Substitutions in a nanobody designed against an acylphosphatase

The starting design was a 123-residue nanobody modelled against an acylphosphatase from Candidatus Cloacimonadota, with CDR3 running alongside one of the target's strands and CDR2 resting against a neighbouring helix. All structures and binding effects described here were computed, not measured.

Target sequence: MRTLHIIATGIVQGVCFRYFTSYNARQFGIHGYVKNLSNGDVEIIAQGETQNLQPFLEKLKLGPPAARIDDIKIEEDPEQIEYDSFEITY

Starting nanobody sequence: QVQLQESGGGLVQAGGSLRVSCAASGRTAGTYSIAWFRQAPGKEREFLAAMLRVGLTVYGDSVRGRFTISRDYAKNSVDLQLDGLRPEDTAVYYCAAVKRVSTILKPSDADYWGQGTQVTVSS

Backbone model:
Amino acid sequence: MRTLHIIATGIVQGVCFRYFTSYNARQFGIHGYVKNLSNGDVEIIAQGETQNLQPFLEKLKLGPPAARIDDIKIEEDPEQIEYDSFEITY
Amino acid sequence: QVQLQESGGGLVQAGGSLRVSCAASGRTAGTYSIAWFRQAPGKEREFLAAMLRVGLTVYGDSVRGRFTISRDYAKNSVDLQLDGLRPEDTAVYYCAAVKRVSTILKPSDADYWGQGTQVTVSS
């Protein structure tokens, strides 16, 4: 099990990106959260097995129809917080 | 410190394939992700693909599915398979050690660089 810290940049707020992310997290068994940041980016914590994380990342790169995904930055999160669900947070 | 060594470059005809390999060494090498870049004459270094420490892969937009990044556990290397090569793929191919990976990774994001390996594609 791995935890990723992800920052999505572009037209990613106000375009259903958090709902899109939450839906796909459920489909792939990914736990964590998605949150709008004050600078216009979206932060995602994604926790799961590598085989499930890869297709989840591919969905994030596509995004929902109204979004424009300019960049996805990915770092392994050194913090070992365990998540039991995937939440949209504020 | 991290030391990076590229290999596998050479001369190939258009339509051909090459595999370039990146061996990383040094006590902190395992704390980095490995990215491949290339630099064509007169151009800036261009991000191609990266492999995160956990084995996840990220591709830059320019590769368009012709290049595949993989880990070779026997050689302890991160390899880039270059298929369907065209003369415009002629460049020096570099591996880099990066802390964070992104879909538009920049050369300034790299902490360490290899010396590069030349790939030349003839028509």

Residues are numbered sequentially along each chain, not by an antibody scheme. In CDR3, Val101 and Thr103 paired backbone to backbone with the target's Ile74 and Ile72, while Arg100, Ser102 and Ile104 met the same strand at Glu75, Lys73 and Asp71. In CDR2, Leu56 and Thr57 faced the helix, Leu52 and Val54 touched the target's Ile74 and Arg2, and Arg53 formed a salt bridge with its Glu76. Each mutant was made from the best design so far, called the working design, and compared with it.

The first mutant, Leu56Arg + Arg100Tyr, came out far behind in the prediction. Leu56 had nestled among the target's Leu4, Thr50, Leu53, Gln54 and Leu57, and Arg100 had lain against its Glu75; afterwards the nanobody could not be placed reliably. Pushing a charge into a leucine-rich patch is a plausible cause, though the two substitutions were not separated.

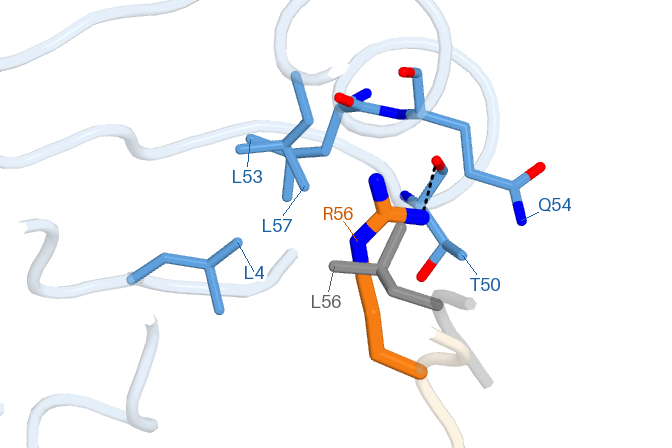
Leu56Arg beside the target's Leu4, Thr50, Leu53, Gln54 and Leu57, with the old side chain gray, the new one orange and target residues blue. The close-ups each come from a single predicted structure, whose polar contacts are dashed; the description keeps to bonds found in a majority of the models.

Ile104Gly came out about level and was not kept. Glycine gave up the CDR3 isoleucine's packing against the target's Asp71 but retained the backbone hydrogen bond to it. Elsewhere, the nanobody's Tyr59 and Asp61 picked up contacts with the target's Lys61. Either the lost packing was worth little or these gains offset it.

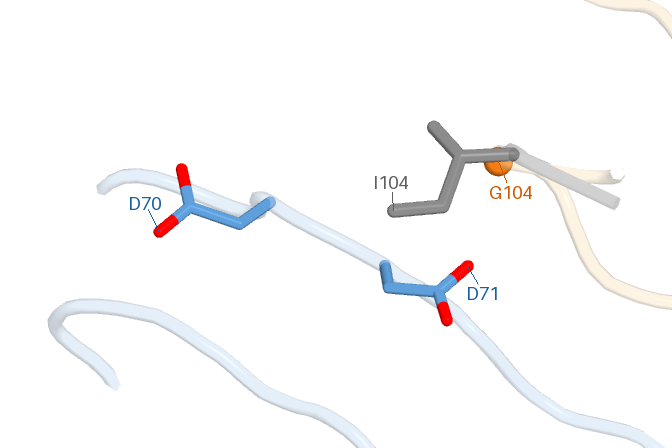
Ile104Gly near the target's Asp70 and Asp71.

Val101Trp fell far behind in the prediction. Valine had hydrogen-bonded backbone to backbone with the target's Ile74, whereas tryptophan yielded no dependable model of the complex. Such pairing holds two chains close together, so the large indole ring probably had no room. Even a residue that binds through its backbone can have a size limit.

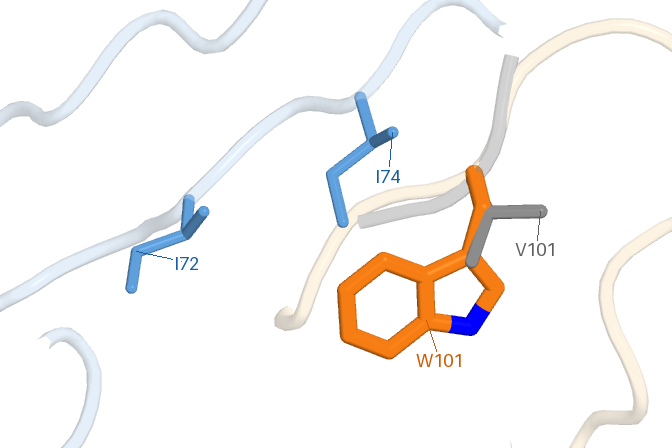
Val101Trp near the target's Ile72 and Ile74.

With Thr57Ser + Arg100Met, the prediction stayed about even, and the working design stood. Serine kept the backbone hydrogen bond to the target's Gln54 and added one from its hydroxyl. Methionine lay against the target's Glu75, as arginine had, and reached Lys73 too. Meanwhile Leu56 lost touch with the target's Leu57, and Ile104 lost its bond to Asp71, so gains and losses may have cancelled.

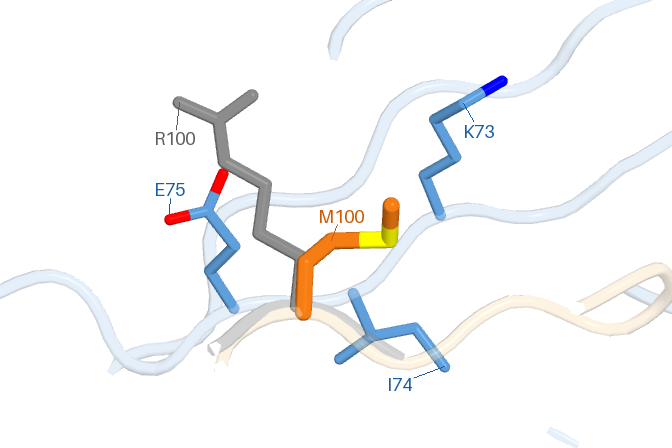
Arg100Met beside the target's Lys73, Ile74 and Glu75.

Ile104Leu also came out level and was set aside. Leucine reproduced both the packing and the backbone hydrogen bond with the target's Asp71, although Leu56 again slipped from the target's Leu57. An acidic residue presumably offers little reason to prefer one hydrocarbon shape over another.

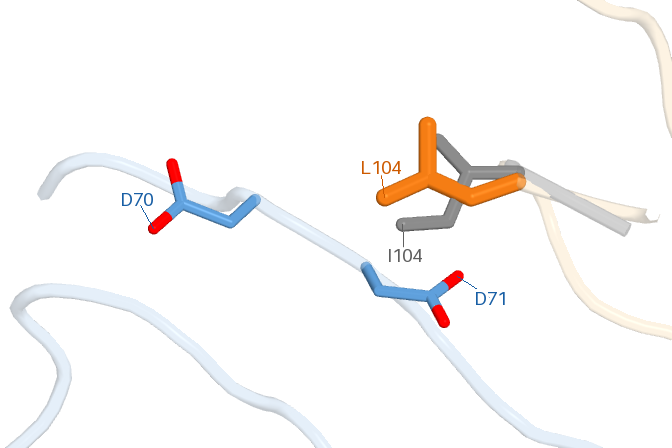
Ile104Leu near the target's Asp70 and Asp71.

Arg100Thr + Thr103Ile came out ahead in the prediction and became the working design. Threonine at 100 hydrogen-bonded to the target's Glu75, which arginine had only leaned on, and packed against Lys73. Isoleucine at 103 gave up the old threonine's hydrogen bonds except the backbone pairing with the target's Ile72, and packed against Lys61, Asp71 and Ile72. Ser102 lost its packing on the target's Lys73, and Ile104 its bond to Asp71. Removing a positive charge near a lysine and burying more hydrocarbon could each have helped, but neither substitution was tested alone.

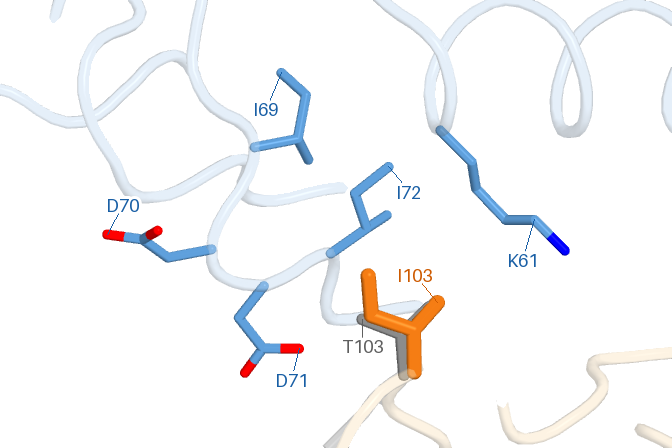
Thr103Ile among the target's Lys61, Ile69, Asp70, Asp71 and Ile72.

Thr57Gln made no real difference to the prediction and was dropped. In the working design, this CDR2 threonine bonded to the target's Gln54 through both backbone and side chain. Glutamine kept only the backbone bond, while Ser102 regained contact with the target's Lys73. The hydroxyl appeared dispensable, perhaps because water competes for such a bond.

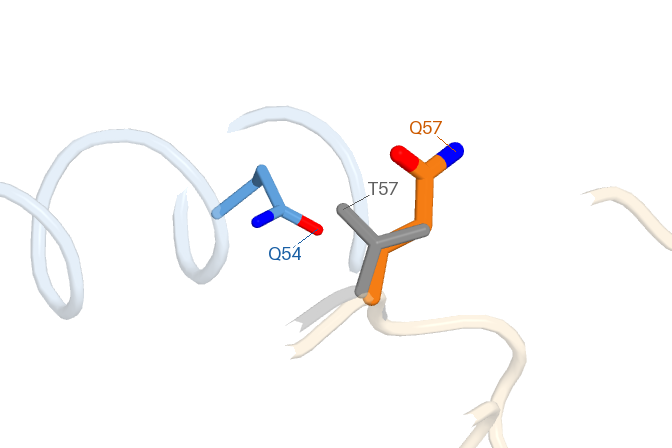
Thr57Gln beside the target's Gln54.

Ser102Arg + Ile103Phe came out behind. Arginine replaced serine's hydrogen bond to the target's Asp71 with a salt bridge, but also brought its charge close to Lys73. Phenylalanine kept the backbone pairing and reached the target's Leu57 and Ile74, while both it and Ile104 lost their packing on Asp71. A further salt bridge, from the nanobody's Asp61 to the target's Lys61, did not rescue the mutant. Repulsion, crowding or both may have outweighed the new contacts.

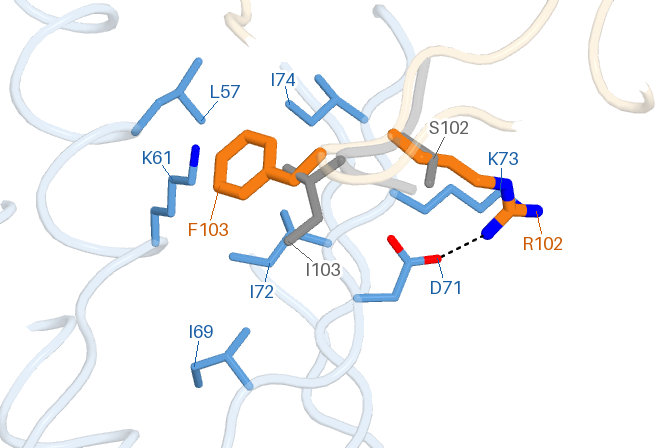
Ser102Arg and Ile103Phe with the target's Leu57, Lys61, Ile69, Asp71, Ile72, Lys73 and Ile74.

Val54Ile + Asp109Glu moved ahead in the prediction, and both substitutions were carried forward. In CDR2, isoleucine kept valine's packing on the target's Arg2 and its backbone bond to Thr50, though not its contact with Glu76. In CDR3, Asp109 had made no lasting contact, but glutamate, one methylene longer, formed a salt bridge with the target's Lys73. Ser102 also settled against that lysine, while Ile103 lost its packing on the target's Ile72. The salt bridge is an attractive explanation, but the credit belongs to the pair.

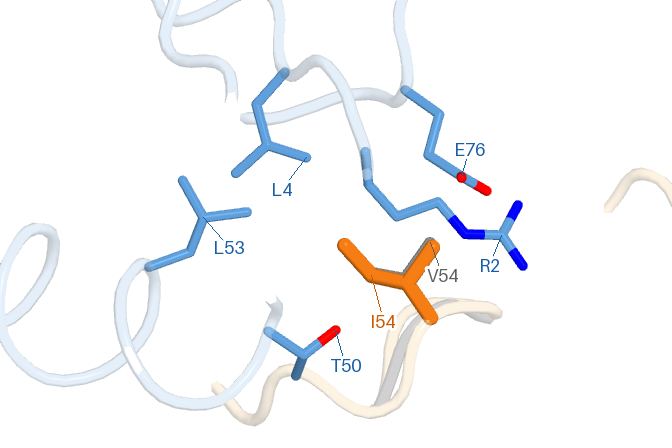
Val54Ile among the target's Arg2, Leu4, Thr50, Leu53 and Glu76.

Thr57Arg came out about even, leaving the working design unchanged. Like glutamine, arginine lost the side-chain hydrogen bond to the target's Gln54 and preserved the backbone one. Tolerance of such a long, charged residue suggested that this side chain had access to solvent.

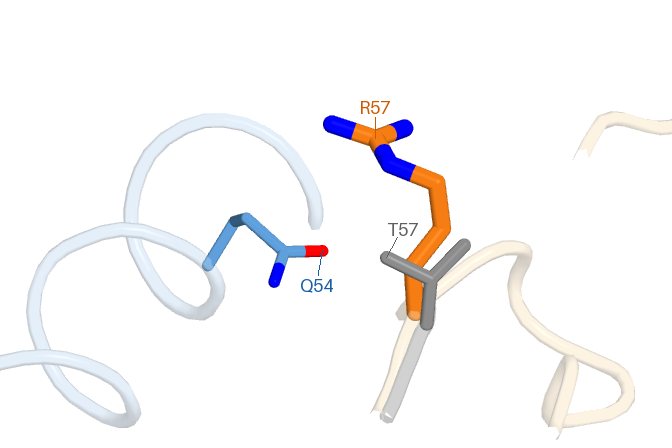
Thr57Arg beside the target's Gln54.

The prediction put Arg53Leu + Ile54Thr behind the working design. Leucine could not keep arginine's salt bridge with the target's Glu76, offering packing and a backbone hydrogen bond instead. Threonine retained the contacts with the target's Arg2 and Thr50 and also engaged Glu76. Elsewhere, Thr57 and Ser102 lost their side-chain bonds to the target's Gln54 and Asp71. The missing charge pair may have been the main cost, but a more polar residue at 54 could also have contributed.

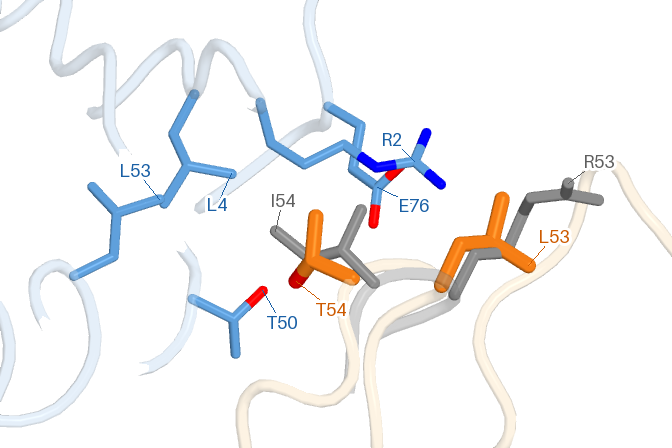
Arg53Leu and Ile54Thr with the target's Arg2, Leu4, Thr50, Leu53 and Glu76.

Thr57Arg + Ile104Ser came out neither ahead nor behind and was not adopted. Arginine again traded away the side-chain bond to the target's Gln54, this time packing against it and keeping the backbone bond. Serine exchanged isoleucine's packing on the target's Asp71 for backbone and side-chain hydrogen bonds, and Ile103 regained its packing on Ile72. Since Thr57Arg alone had been neutral, serine probably changed little, much like glycine and leucine before it.

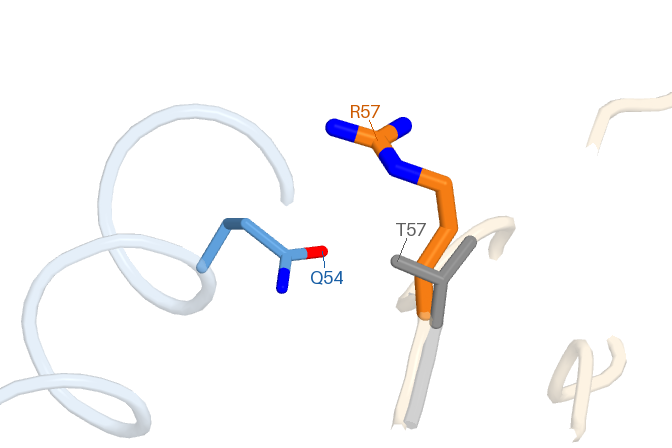
Thr57Arg, from the double mutant, beside the target's Gln54.

Ser102Gln came out behind in the prediction. Glutamine made the same contacts as serine, hydrogen-bonding to the target's Asp71 and packing against Lys73. Nearby, Ile103 shifted its packing from the target's Asp71 to Ile72, Ile104 regained its backbone bond to Asp71, and Arg53 added packing on Glu76. These contacts do not explain the decline, although a longer, more flexible side chain may cost more to hold in place.

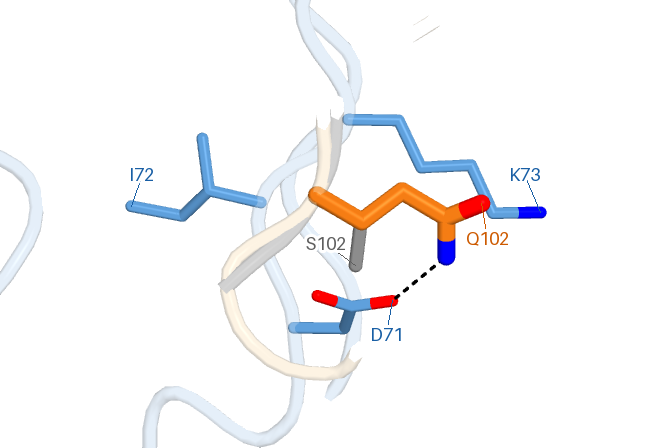
Ser102Gln beside the target's Asp71, Ile72 and Lys73.

Leu105Gly came out ahead and became the working design. Neither leucine nor glycine at this CDR3 position made a persistent contact with the target. Ile103 recovered its packing on the target's Ile72, and Ser102 lost its own on Lys73, too little to account clearly for the gain. Glycine permits backbone angles that other residues resist, so it may have let the loop sit more comfortably.

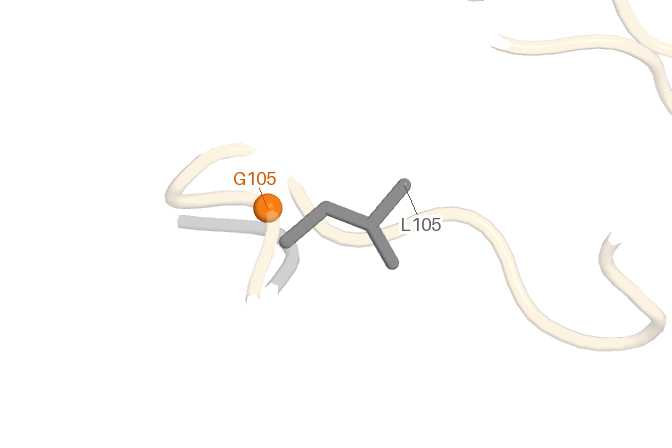
Leu105Gly, with no target residue close enough to be drawn.

For Leu56Asn + Ser102Phe, the prediction came out far behind. Leu56 had packed against the target's Leu53, Gln54 and Leu57, and Ser102 had hydrogen-bonded to its Asp71, but the mutant found no trustworthy binding position. A polar amide on a hydrophobic patch, or a bulky ring in place of a small hydroxyl, could each have been responsible.

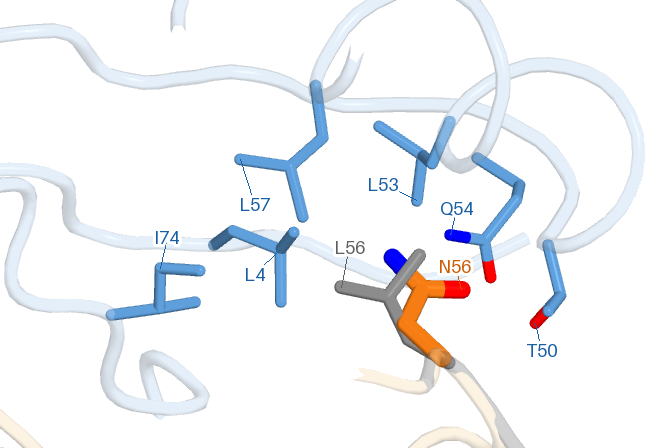
Leu56Asn, laid onto the earlier design's pose, among the target's Leu4, Thr50, Leu53, Gln54, Leu57 and Ile74.

Leu56Lys likewise landed far behind. Where leucine had rested on the target's Leu53, Gln54 and Leu57, lysine left the whole arrangement uncertain. This substitution stood alone, so the loss can be assigned to position 56. Burying a charge among leucines is costly, and a need for a nonpolar residue here would also fit the arginine and asparagine mutants.

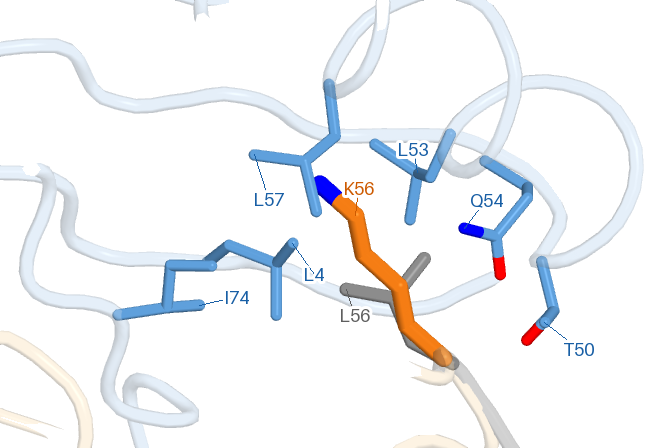
Leu56Lys, laid onto the earlier design's pose, among the target's Leu4, Thr50, Leu53, Gln54, Leu57 and Ile74.

The best design overall carried Val54Ile + Arg100Thr + Thr103Ile + Leu105Gly + Asp109Glu. It came out far ahead of the starting design in the prediction, with a confidently modelled interface.

Final nanobody sequence: QVQLQESGGGLVQAGGSLRVSCAASGRTAGTYSIAWFRQAPGKEREFLAAMLRIGLTVYGDSVRGRFTISRDYAKNSVDLQLDGLRPEDTAVYYCAAVKTVSIIGKPSEADYWGQGTQVTVSS

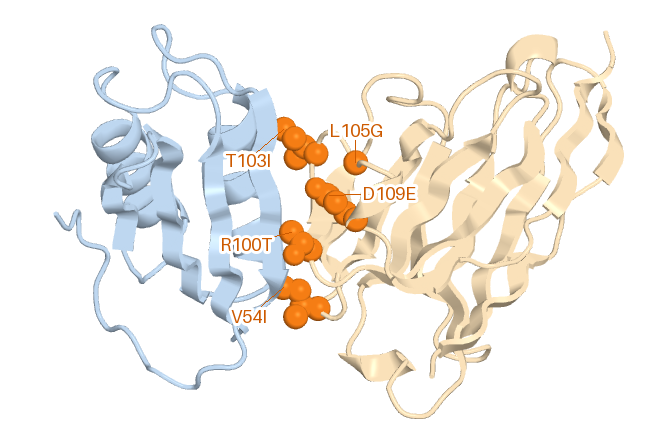
The final complex, with the target pale blue, the nanobody pale orange and the side chains that differ from the start as orange spheres.

Against this target, the predictions favor a hydrophobic anchor on the helix and close backbone pairing along the strand. That means leucine at nanobody position 56, against the target's Leu53 and Leu57, and a compact valine at 101, opposite its Ile74. Serine suits 102, beside the target's Asp71, while isoleucine at 103 packs against Lys61 and Ile72 and continues the pairing.

Around this core, the predictions favor complementary polar groups: the nanobody's Arg53 for the target's Glu76, Thr100 for Glu75 and Glu109 for Lys73. Isoleucine fits at 54, beside the target's Arg2. The evidence for these choices, and for Ile103, came from paired substitutions, whereas glycine at 105 helped on its own without touching the target. Positions 57 and 104 tolerated varied side chains with no predicted gain. The changes to avoid are charged or polar residues at 56, a bulky ring at 101, larger side chains at 102 and, less certainly, phenylalanine at 103 or loss of the charge at 53.